Researcher: The target is an ABM domain-containing protein from Burkholderiales, and the binder is a nanobody. Residues are numbered sequentially along each chain as shown.
Target sequence: MNITRINTFVAKDGMEKSLREFLVSIVPLVEQSQGCASCQLLQNQHKPNEFILIEAWDSVSAHKASLKNIPPEKFSVVAPMLANPPTGSYYAAQI
Starting nanobody sequence, the first template: DVQLQASGGGSVQAGGSLRLSCVASQNTSIFLFVGWYRQVPGSQRERVALIVFEDTDYAGSVEGRFTISRDNAKNSIYLQMNNLKPEDSAVYYCRAIGTGDYWGQGTQVTVSS

Predicted complex (target, then binder):
Amino acid sequence: MNITRINTFVAKDGMEKSLREFLVSIVPLVEQSQGCASCQLLQNQHKPNEFILIEAWDSVSAHKASLKNIPPEKFSVVAPMLANPPTGSYYAAQI
Amino acid sequence: DVQLQASGGGSVQAGGSLRLSCVASQNTSIFLFVGWYRQVPGSQRERVALIVFEDTDYAGSVEGRFTISRDNAKNSIYLQMNNLKPEDSAVYYCRAIGTGDYWGQGTQVTVSS
């Protein structure tokens, strides 16, 4: 059964463009992960420092496995851009 | 500019418990990836337990016996190790990734049968 993962990233003031560019760069990595059907990056039009990744996965396990394969340097690049640690949840379709 | 200090290792009998601690020095970085790894002489360092963002993951050999946790107020990462087996004997290394990718110096765990 497919599952949706929604992740929220909040940039520090002045880091909105850097965070956007970073997230654009990781979408292909997410999309090519085993069990990923799609990945979409959204920016809040009224809160430009707030971004969402909406990801479709075959399973929760597939999403968790993908996190372990992220190159370590990606975490070092993004960490200084973030106001807070990213958050996220799994959502199941209701219709 | 960040140093990780690992401690809490030692010798225990099989079935025993140990709690490892890893304390980061002065630092204002957000750690997005923290974990514990272990290594026996002649082998590659293996992943034991991770927290990536807010999700935990365990190697199959330790699942149900080990628990990783963190306390951001104390800049600390923990590994609670229960029901220890001789094959858990190794040097355990903590890792934290924020503005840089940092490793602790290691702490020896020895489990006797």
């Amino acid at each position: 059964m497919n599952i949706t993962r929604i992740n929220t990233f909040v940039a520090k003031d002045g880091m909105e463009k850097s965070l956007r560019e970073f997230l654009v760069s990781i979408v292909p990595l997410v999309e090519q992960s085993q069990g990923c059907a799609s990945c979409q990056l959204l920016q809040n039009q009224h809160k430009p420092n707030e971004f969402i990744l909406i990801e479709a996965w075959d399973s929760v396990s597939a999403h968790k496995a993908s996190l372990k394969n992220i190159p370590p340097e990606k975490f070092s690049v993004v960490a200084p851009m973030l106001a807070n640690p990213p958050t996220g949840s799994y959502y199941a379709a209701q219709i | 500019d960040v140093q990780l200090q690992a401690s809490g290792g030692g010798s225990v009998q099989a079935g025993g418990s140990l709690r490892l601690s890893c304390v980061a020095s002065q630092n204002t970085s957000i750690f997005l990836f923290v974990g514990w790894y272990r290594q026996v002489p002649g082998s590659q360092r293996e992943r034991v337990a991770l927290i990536v963002f807010e999700d935990t993951d365990y190697a199959g050999s330790v699942e149900g016996r080990f628990t990783i946790s963190r306390d951001n107020a104390k800049n600390s990462i923990y590994l609670q190790m229960n029901n220890l087996k001789p094959e858990d004997s190794a040097v355990y290394y903590c890792r934290a990734i924020g503005t840089g990718d940092y490793w602790g110096q290691g702490t020896q765990v020895t489990v006797s049968s």
No laboratory has measured anything here: the structures are computed, and each effect is called from a structure prediction model's own score for the interface. Trial 1 is I30V, in the binder's CDR1. I30 rests against L82, N84 and P85 of the target. Describe the change in predicted affinity resulting from I30V.

Modeller: Predicted affinity holds steady, so the template stays as it is. V30 makes no lasting contact with the target. Valine is slightly smaller than isoleucine, which may be enough to lose touch with this loop. Since the prediction hardly moves, those contacts probably contribute little.

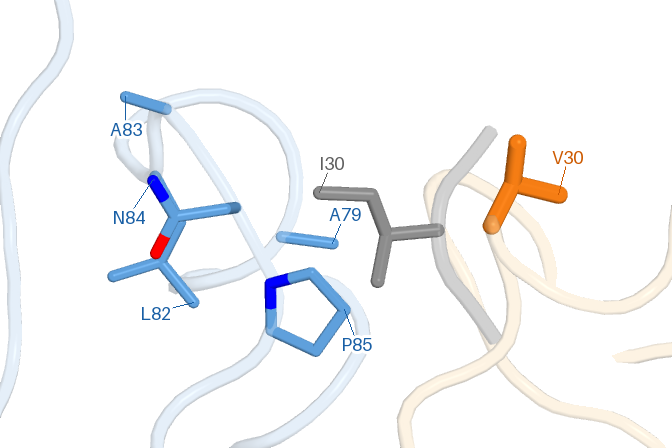
Close-up of I30V near the target's A79, L82, A83, N84 and P85, with the old side chain in gray, the new one in orange and the target's residues in blue. Each close-up shows one of several predicted models, with close polar atoms joined by dashes; the text counts only contacts that most of the models share.

Researcher: Trial 2 is R95S, in CDR3. R95 lies against the target's P72. Does R95S improve predicted complementarity at the interface with the target?

Modeller: No, binding is predicted to worsen, and by a large margin. The template keeps R95. With S95 the model no longer settles on a reliable placement for the nanobody, so there are no new contacts worth reading. A likely reason is size: serine is far shorter than arginine and probably can't cover P72 in the same way.

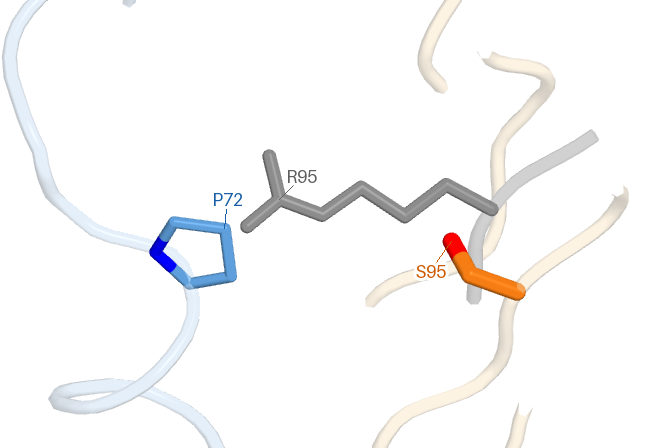
Close-up of R95S near the target's P72.

Researcher: Trial 3 is E54G, in CDR2. The side chain of E54 hydrogen-bonds to the backbone of the target's G88, and it also sits against T87. Should I expect E54G to boost binding?

Modeller: No, expect a decline, a plain one in the predictions. The template keeps E54. G54 only grazes P86, and both the hydrogen bond to G88 and the contact with T87 are gone. Nearby, the backbone of the binder's T56 picks up a hydrogen bond to the target's K64, but that doesn't rescue the result. Glycine has no side chain to replace what glutamate was doing, which probably accounts for the loss.

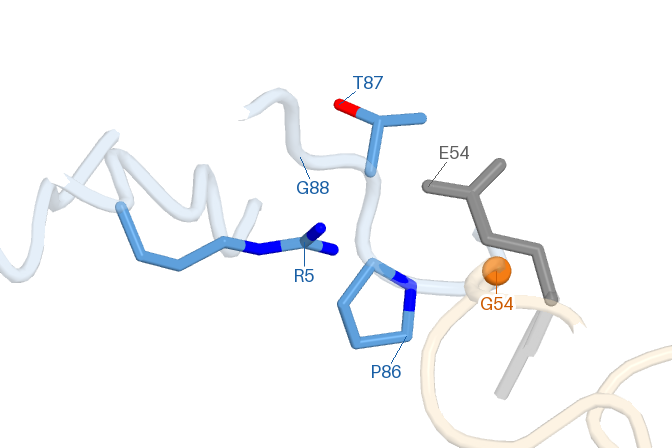
Close-up of E54G near the target's R5, P86, T87 and G88.

Researcher: Trial 4 is L32Q, in CDR1. L32 nestles among F75, A79 and L82 of the target. Describe the change in predicted affinity resulting from L32Q.

Modeller: Predicted affinity falls sharply, and L32 stays in the template. The model can't place the Q32 version with any confidence. The target's side of this contact is nonpolar, and glutamine brings a polar amide to it, so the likely problem is a polar group where an oily one is wanted.

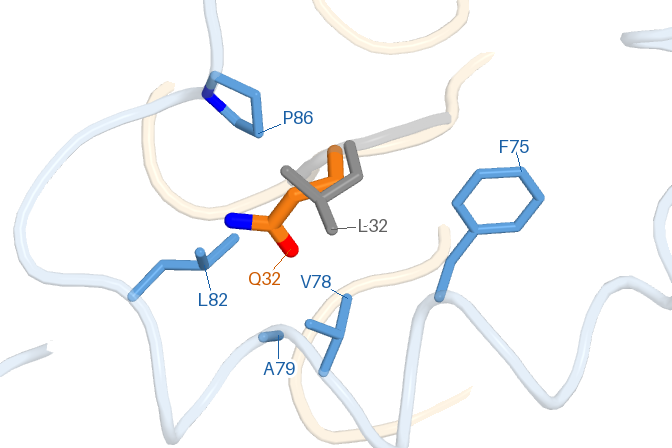
Close-up of L32Q near the target's F75, V78, A79, L82 and P86.

Researcher: Trial 5 returns to position 30 with I30T. The template still has I30 against the target's L82, N84 and P85. Does I30T improve predicted complementarity there?

Modeller: No, predicted binding is unchanged, and I30 remains in the template. T30, like V30 before it, makes no lasting contact with the target. Threonine is smaller and more polar than isoleucine, yet the prediction tolerates it. That suggests position 30 sits at the edge of the interface, where the choice of side chain matters little.

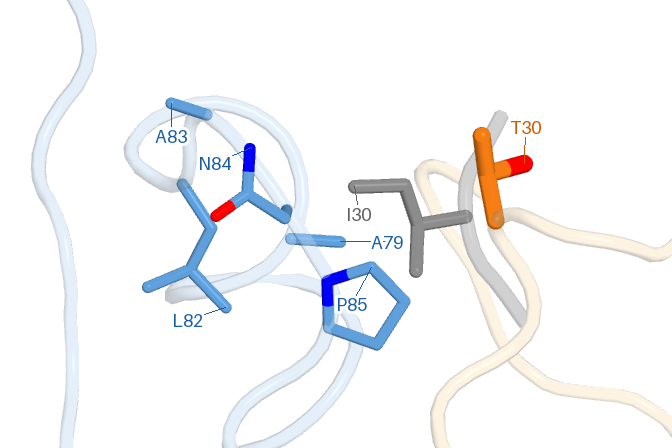
Close-up of I30T near the target's A79, L82, A83, N84 and P85.

Researcher: Trial 6 is L32M, back at the CDR1 leucine that touches F75, A79 and L82 of the target. Should I expect L32M to boost binding?

Modeller: No, expect a decline, and a large one by the model's reckoning. L32 stays. M32 still meets F75 and A79 and adds V78 and P86, but it loses L82. Those contacts don't explain so steep a drop. Methionine is nonpolar too, so oiliness alone isn't enough here; its longer, more flexible side chain may simply suit the site less well than leucine's.

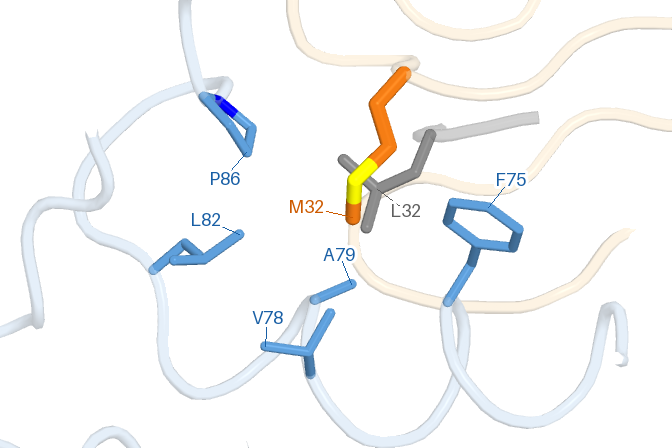
Close-up of L32M near the target's F75, V78, A79, L82 and P86.

Researcher: Trial 7 is G100Q, in CDR3. G100 only brushes the target's S76. Describe the change in predicted affinity resulting from G100Q.

Modeller: Predicted affinity holds steady, and the template keeps G100. Q100 does no more than brush S76 either. Glutamine is much larger than glycine and polar, but it finds no new partner on the target, which fits the flat result.

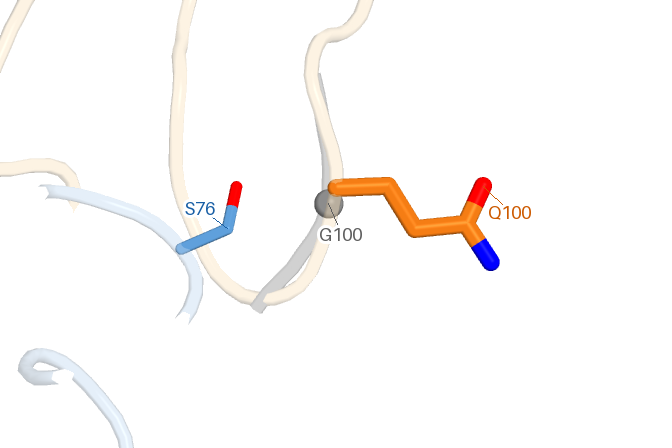
Close-up of G100Q near the target's S76.

Researcher: Trial 8 is D101W, also in CDR3. D101 has only passing contact with P72 and S76 of the target. Does D101W improve predicted complementarity at the interface?

Modeller: No, binding is predicted to worsen, and severely. D101 stays in the template. The model finds no dependable placement with W101. Tryptophan is far bulkier than aspartate and carries no charge, so crowding in CDR3 is a plausible cause, though without a reliable pose it can't be checked.

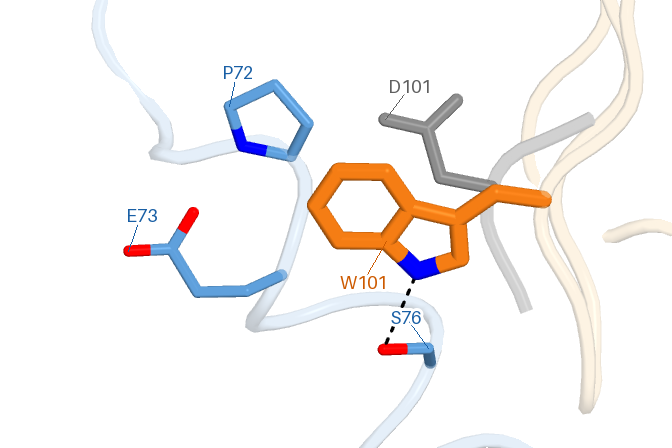
Close-up of D101W near the target's P72, E73 and S76.

Researcher: Trial 9 is V34L, in CDR1. V34 has no lasting contact with the target. Should I expect V34L to boost binding?

Modeller: Yes, a boost is likely according to the model, and V34L joins the template. L34 doesn't touch the target either, and the binder's I30 even loses its contacts with L82 and N84. So the contacts don't explain the gain. Leucine is a little larger than valine, and the benefit may come from within the nanobody, but that is only a guess.

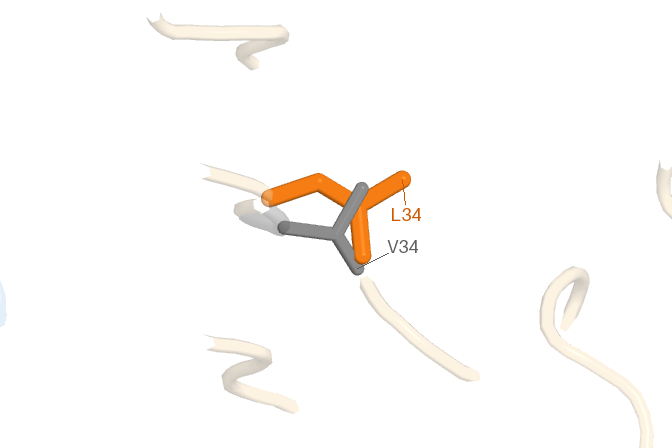
Close-up of V34L, where no target residue is close enough to be drawn.

Researcher: Trial 10 is F33Y, in CDR1, on the template that now carries V34L. F33 sits against the target's F75. Describe the change in predicted affinity resulting from F33Y.

Modeller: Predicted affinity rises, so F33Y is carried forward alongside V34L. Y33 keeps the contact with F75 and gains one with P72. Tyrosine retains the aromatic ring and adds a polar hydroxyl, a combination that seems to suit this spot.

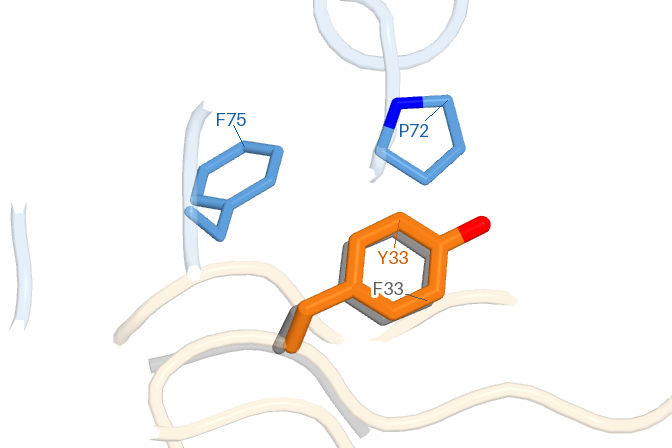
Close-up of F33Y near the target's P72 and F75.

Researcher: Trial 11 is G98L, in CDR3. In the current template G98 just grazes F75, S76 and A79 of the target. Does G98L improve predicted complementarity?

Modeller: No, binding is predicted to worsen, plainly if not drastically. G98 stays. L98 does settle against A79, but the neighboring T99 loses its contact with the target's P80. Leucine puts a sizeable side chain where glycine had none, and the likely cost is that the rest of the loop sits less well.

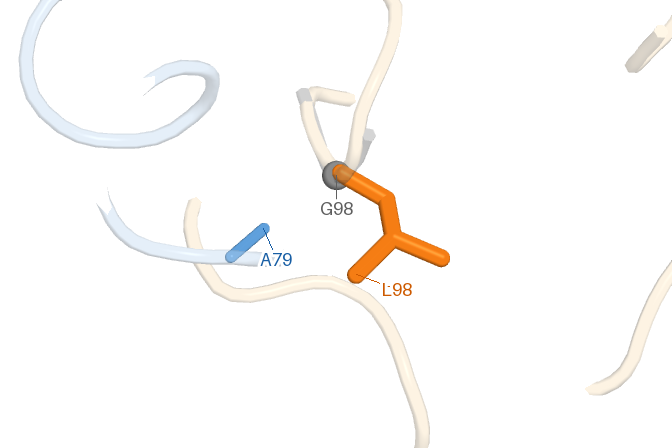
Close-up of G98L near the target's A79.

Researcher: Trial 12 is Y33E. The template's Y33 touches both P72 and F75 of the target. Should I expect Y33E to boost binding?

Modeller: No, expect a decline, and the model makes it a large one. Y33 stays. E33 still reaches F75 but not P72, and the binder's R95 loses its own contact with P72. Glutamate sets a negative charge against a proline and a phenylalanine, neither of which can pair with it, and that is the probable fault.

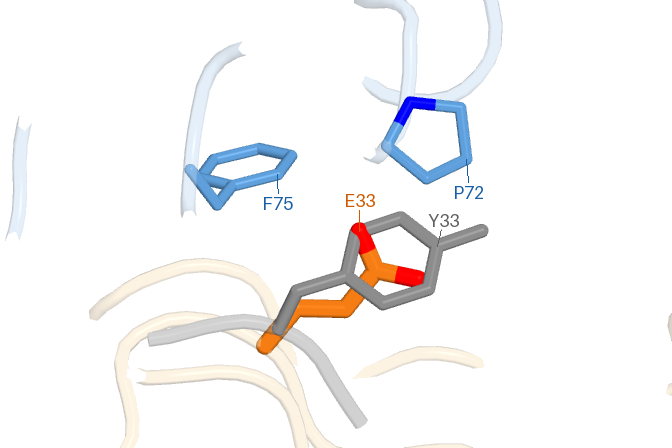
Close-up of Y33E near the target's P72 and F75.

Researcher: Trial 13 is Y33L, at the same position, with Y33 again touching P72 and F75. Describe the change in predicted affinity resulting from Y33L.

Modeller: Predicted affinity falls, by less than it does with glutamate. The template keeps Y33. L33 holds on to F75 and lets go of P72, and the binder's D57 also loses its contact with the target's K64. Leucine is oily but has neither ring nor hydroxyl, so an oily side chain alone doesn't seem to replace tyrosine.

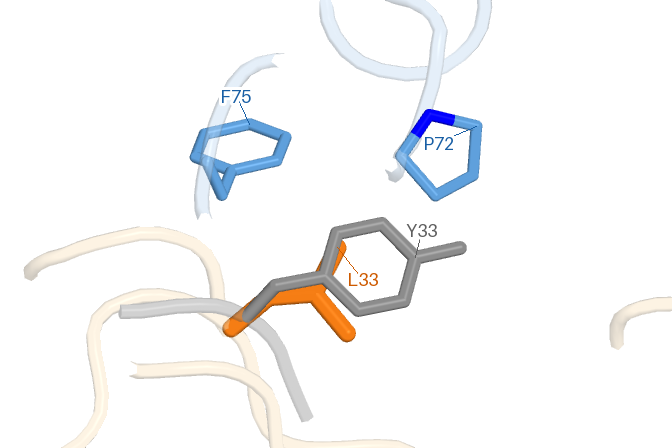
Close-up of Y33L near the target's P72 and F75.

Researcher: Trial 14 is D55W, in CDR2. D55 forms a salt bridge with the target's R5. Does D55W improve predicted complementarity at the interface?

Modeller: No, binding is predicted to worsen by a wide margin, and D55 stays. W55 lies against R5, K64 and L67. The binder's E54 takes up a salt bridge with R5, and D57 gains contact with K68 but loses K64. Meanwhile V52 loses L67 and F53 loses F9. The likeliest reason is that tryptophan has no charge to offer R5, and the neighboring glutamate doesn't make good the loss.

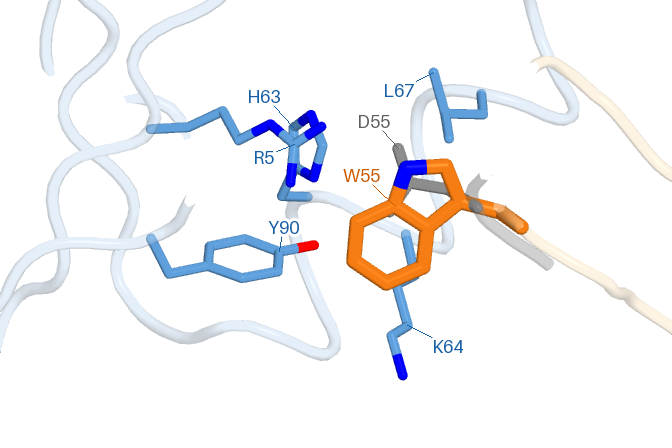
Close-up of D55W near the target's R5, H63, K64, L67 and Y90.

Researcher: Trial 15 is T56S, next door in CDR2. T56 has only slight contact with K64 and L67 of the target. Should I expect T56S to boost binding?

Modeller: Yes, a boost is likely in the model's view, and T56S joins V34L and F33Y in the template. S56 itself keeps only a light touch on K64. Elsewhere, the binder's L50 gains contact with the target's K68. Serine is smaller than threonine, which may let CDR2 sit a little differently, but the contacts give only a thin explanation.

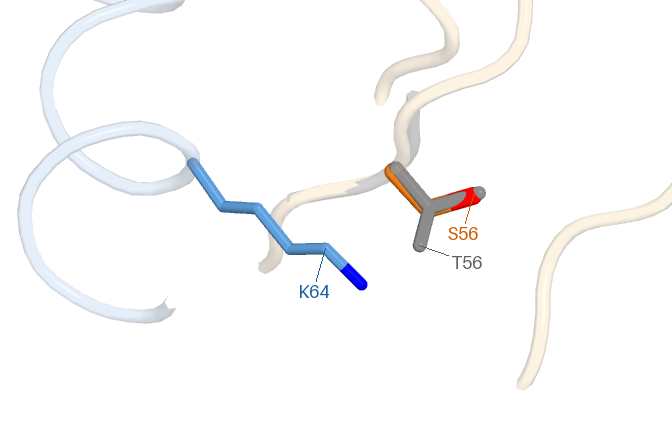
Close-up of T56S near the target's K64.

Researcher: Trial 16 is I97R, in CDR3. I97 is in contact with P72, F75 and S76 of the target. Describe the change in predicted affinity resulting from I97R.

Modeller: Predicted affinity falls steeply, and I97 stays. R97 isn't short of partners: its side chain hydrogen-bonds to S76 and to the backbone of P72, and it lies along P72, E73 and S76. The backbone of the binder's G98 also hydrogen-bonds to S76. But R97 gives up F75, and the binder's L32 loses L82. The probable lesson is that polar bonds don't repay the loss of an oily side chain beside F75.

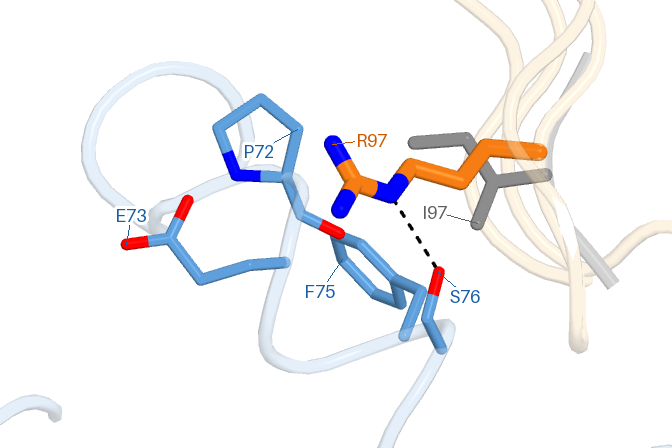
Close-up of I97R near the target's P72, E73, F75 and S76.

Researcher: Trial 17 is Y33F, which puts the starting residue back at position 33 while V34L and T56S remain. Y33 touches P72 and F75 of the target. Does Y33F improve predicted complementarity?

Modeller: No, binding is predicted to worsen, by a plain amount, and Y33 stays. F33 keeps F75 and loses P72, the reverse of what trial 10 shows. Phenylalanine has the ring but lacks the hydroxyl, so the hydroxyl probably matters here.

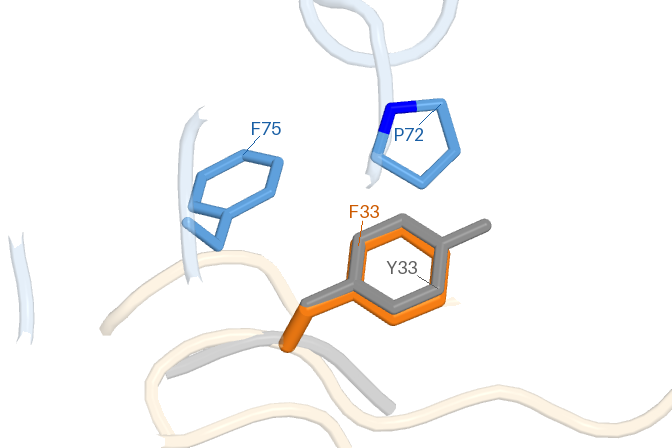
Close-up of Y33F near the target's P72 and F75.

Researcher: Trial 18 is Y33I, with Y33 again against P72 and F75. Should I expect Y33I to boost binding?

Modeller: No, expect a decline, a large one as predicted. Y33 stays in the template. The model reaches no trustworthy placement with I33. Isoleucine, like leucine, is oily but has no aromatic ring or hydroxyl, which is the likely shortcoming.

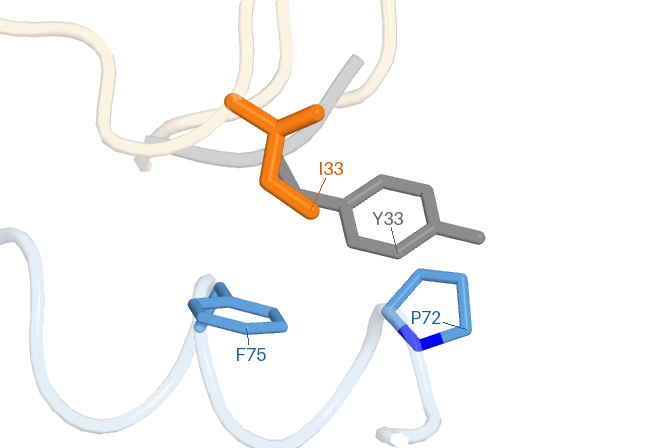
Close-up of Y33I near the target's P72 and F75.

Researcher: Which design stands as the overall best, and how does it compare with the start?

Modeller: It is the starting nanobody with V34L/F33Y/T56S, and its predicted binding is far better than the start's.
Final nanobody sequence: DVQLQASGGGSVQAGGSLRLSCVASQNTSIFLYLGWYRQVPGSQRERVALIVFEDSDYAGSVEGRFTISRDNAKNSIYLQMNNLKPEDSAVYYCRAIGTGDYWGQGTQVTVSS

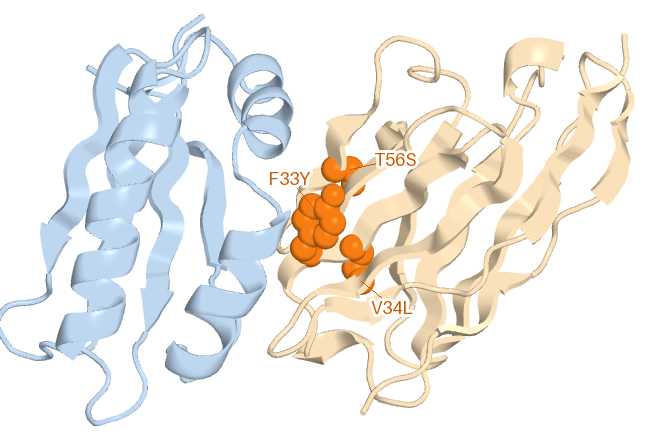
The whole final complex, with the target in pale blue, the binder in pale orange and the side chains that differ from the start shown as orange spheres.

Researcher: What, then, does this target want from a binder?

Modeller: The predictions favor an oily core around the target's F75. L32 fills part of it, beside A79 and L82, and both glutamine and methionine fare far worse there, so the site seems to want leucine in particular. I97 covers P72, F75 and S76, and an arginine there is heavily penalized despite its new hydrogen bonds.

Position 33 favors an aromatic ring with a hydroxyl, against P72 and F75. Tyrosine outranks phenylalanine and leucine plainly, and isoleucine and glutamate by more. R95 also covers P72, and serine is a poor substitute for it.

At the basic edge of the target, the predictions favor acidic side chains. D55 pairs with R5, and tryptophan in its place costs a great deal. D57 pairs with K68, though no trial tests it. E54 is preferred to glycine, but its hydrogen bond to G88 isn't among the main contacts of the final model, so its role there is less certain.

The gains from V34L and T56S are predicted too, but direct contacts don't account for them well, so they are weaker guides to general rules. Positions 30 and 100 look permissive for the few substitutions tried. What the predictions advise against is charge or polarity pressed into the F75 region, the loss of acid opposite R5, and added bulk at G98 or D101 in CDR3.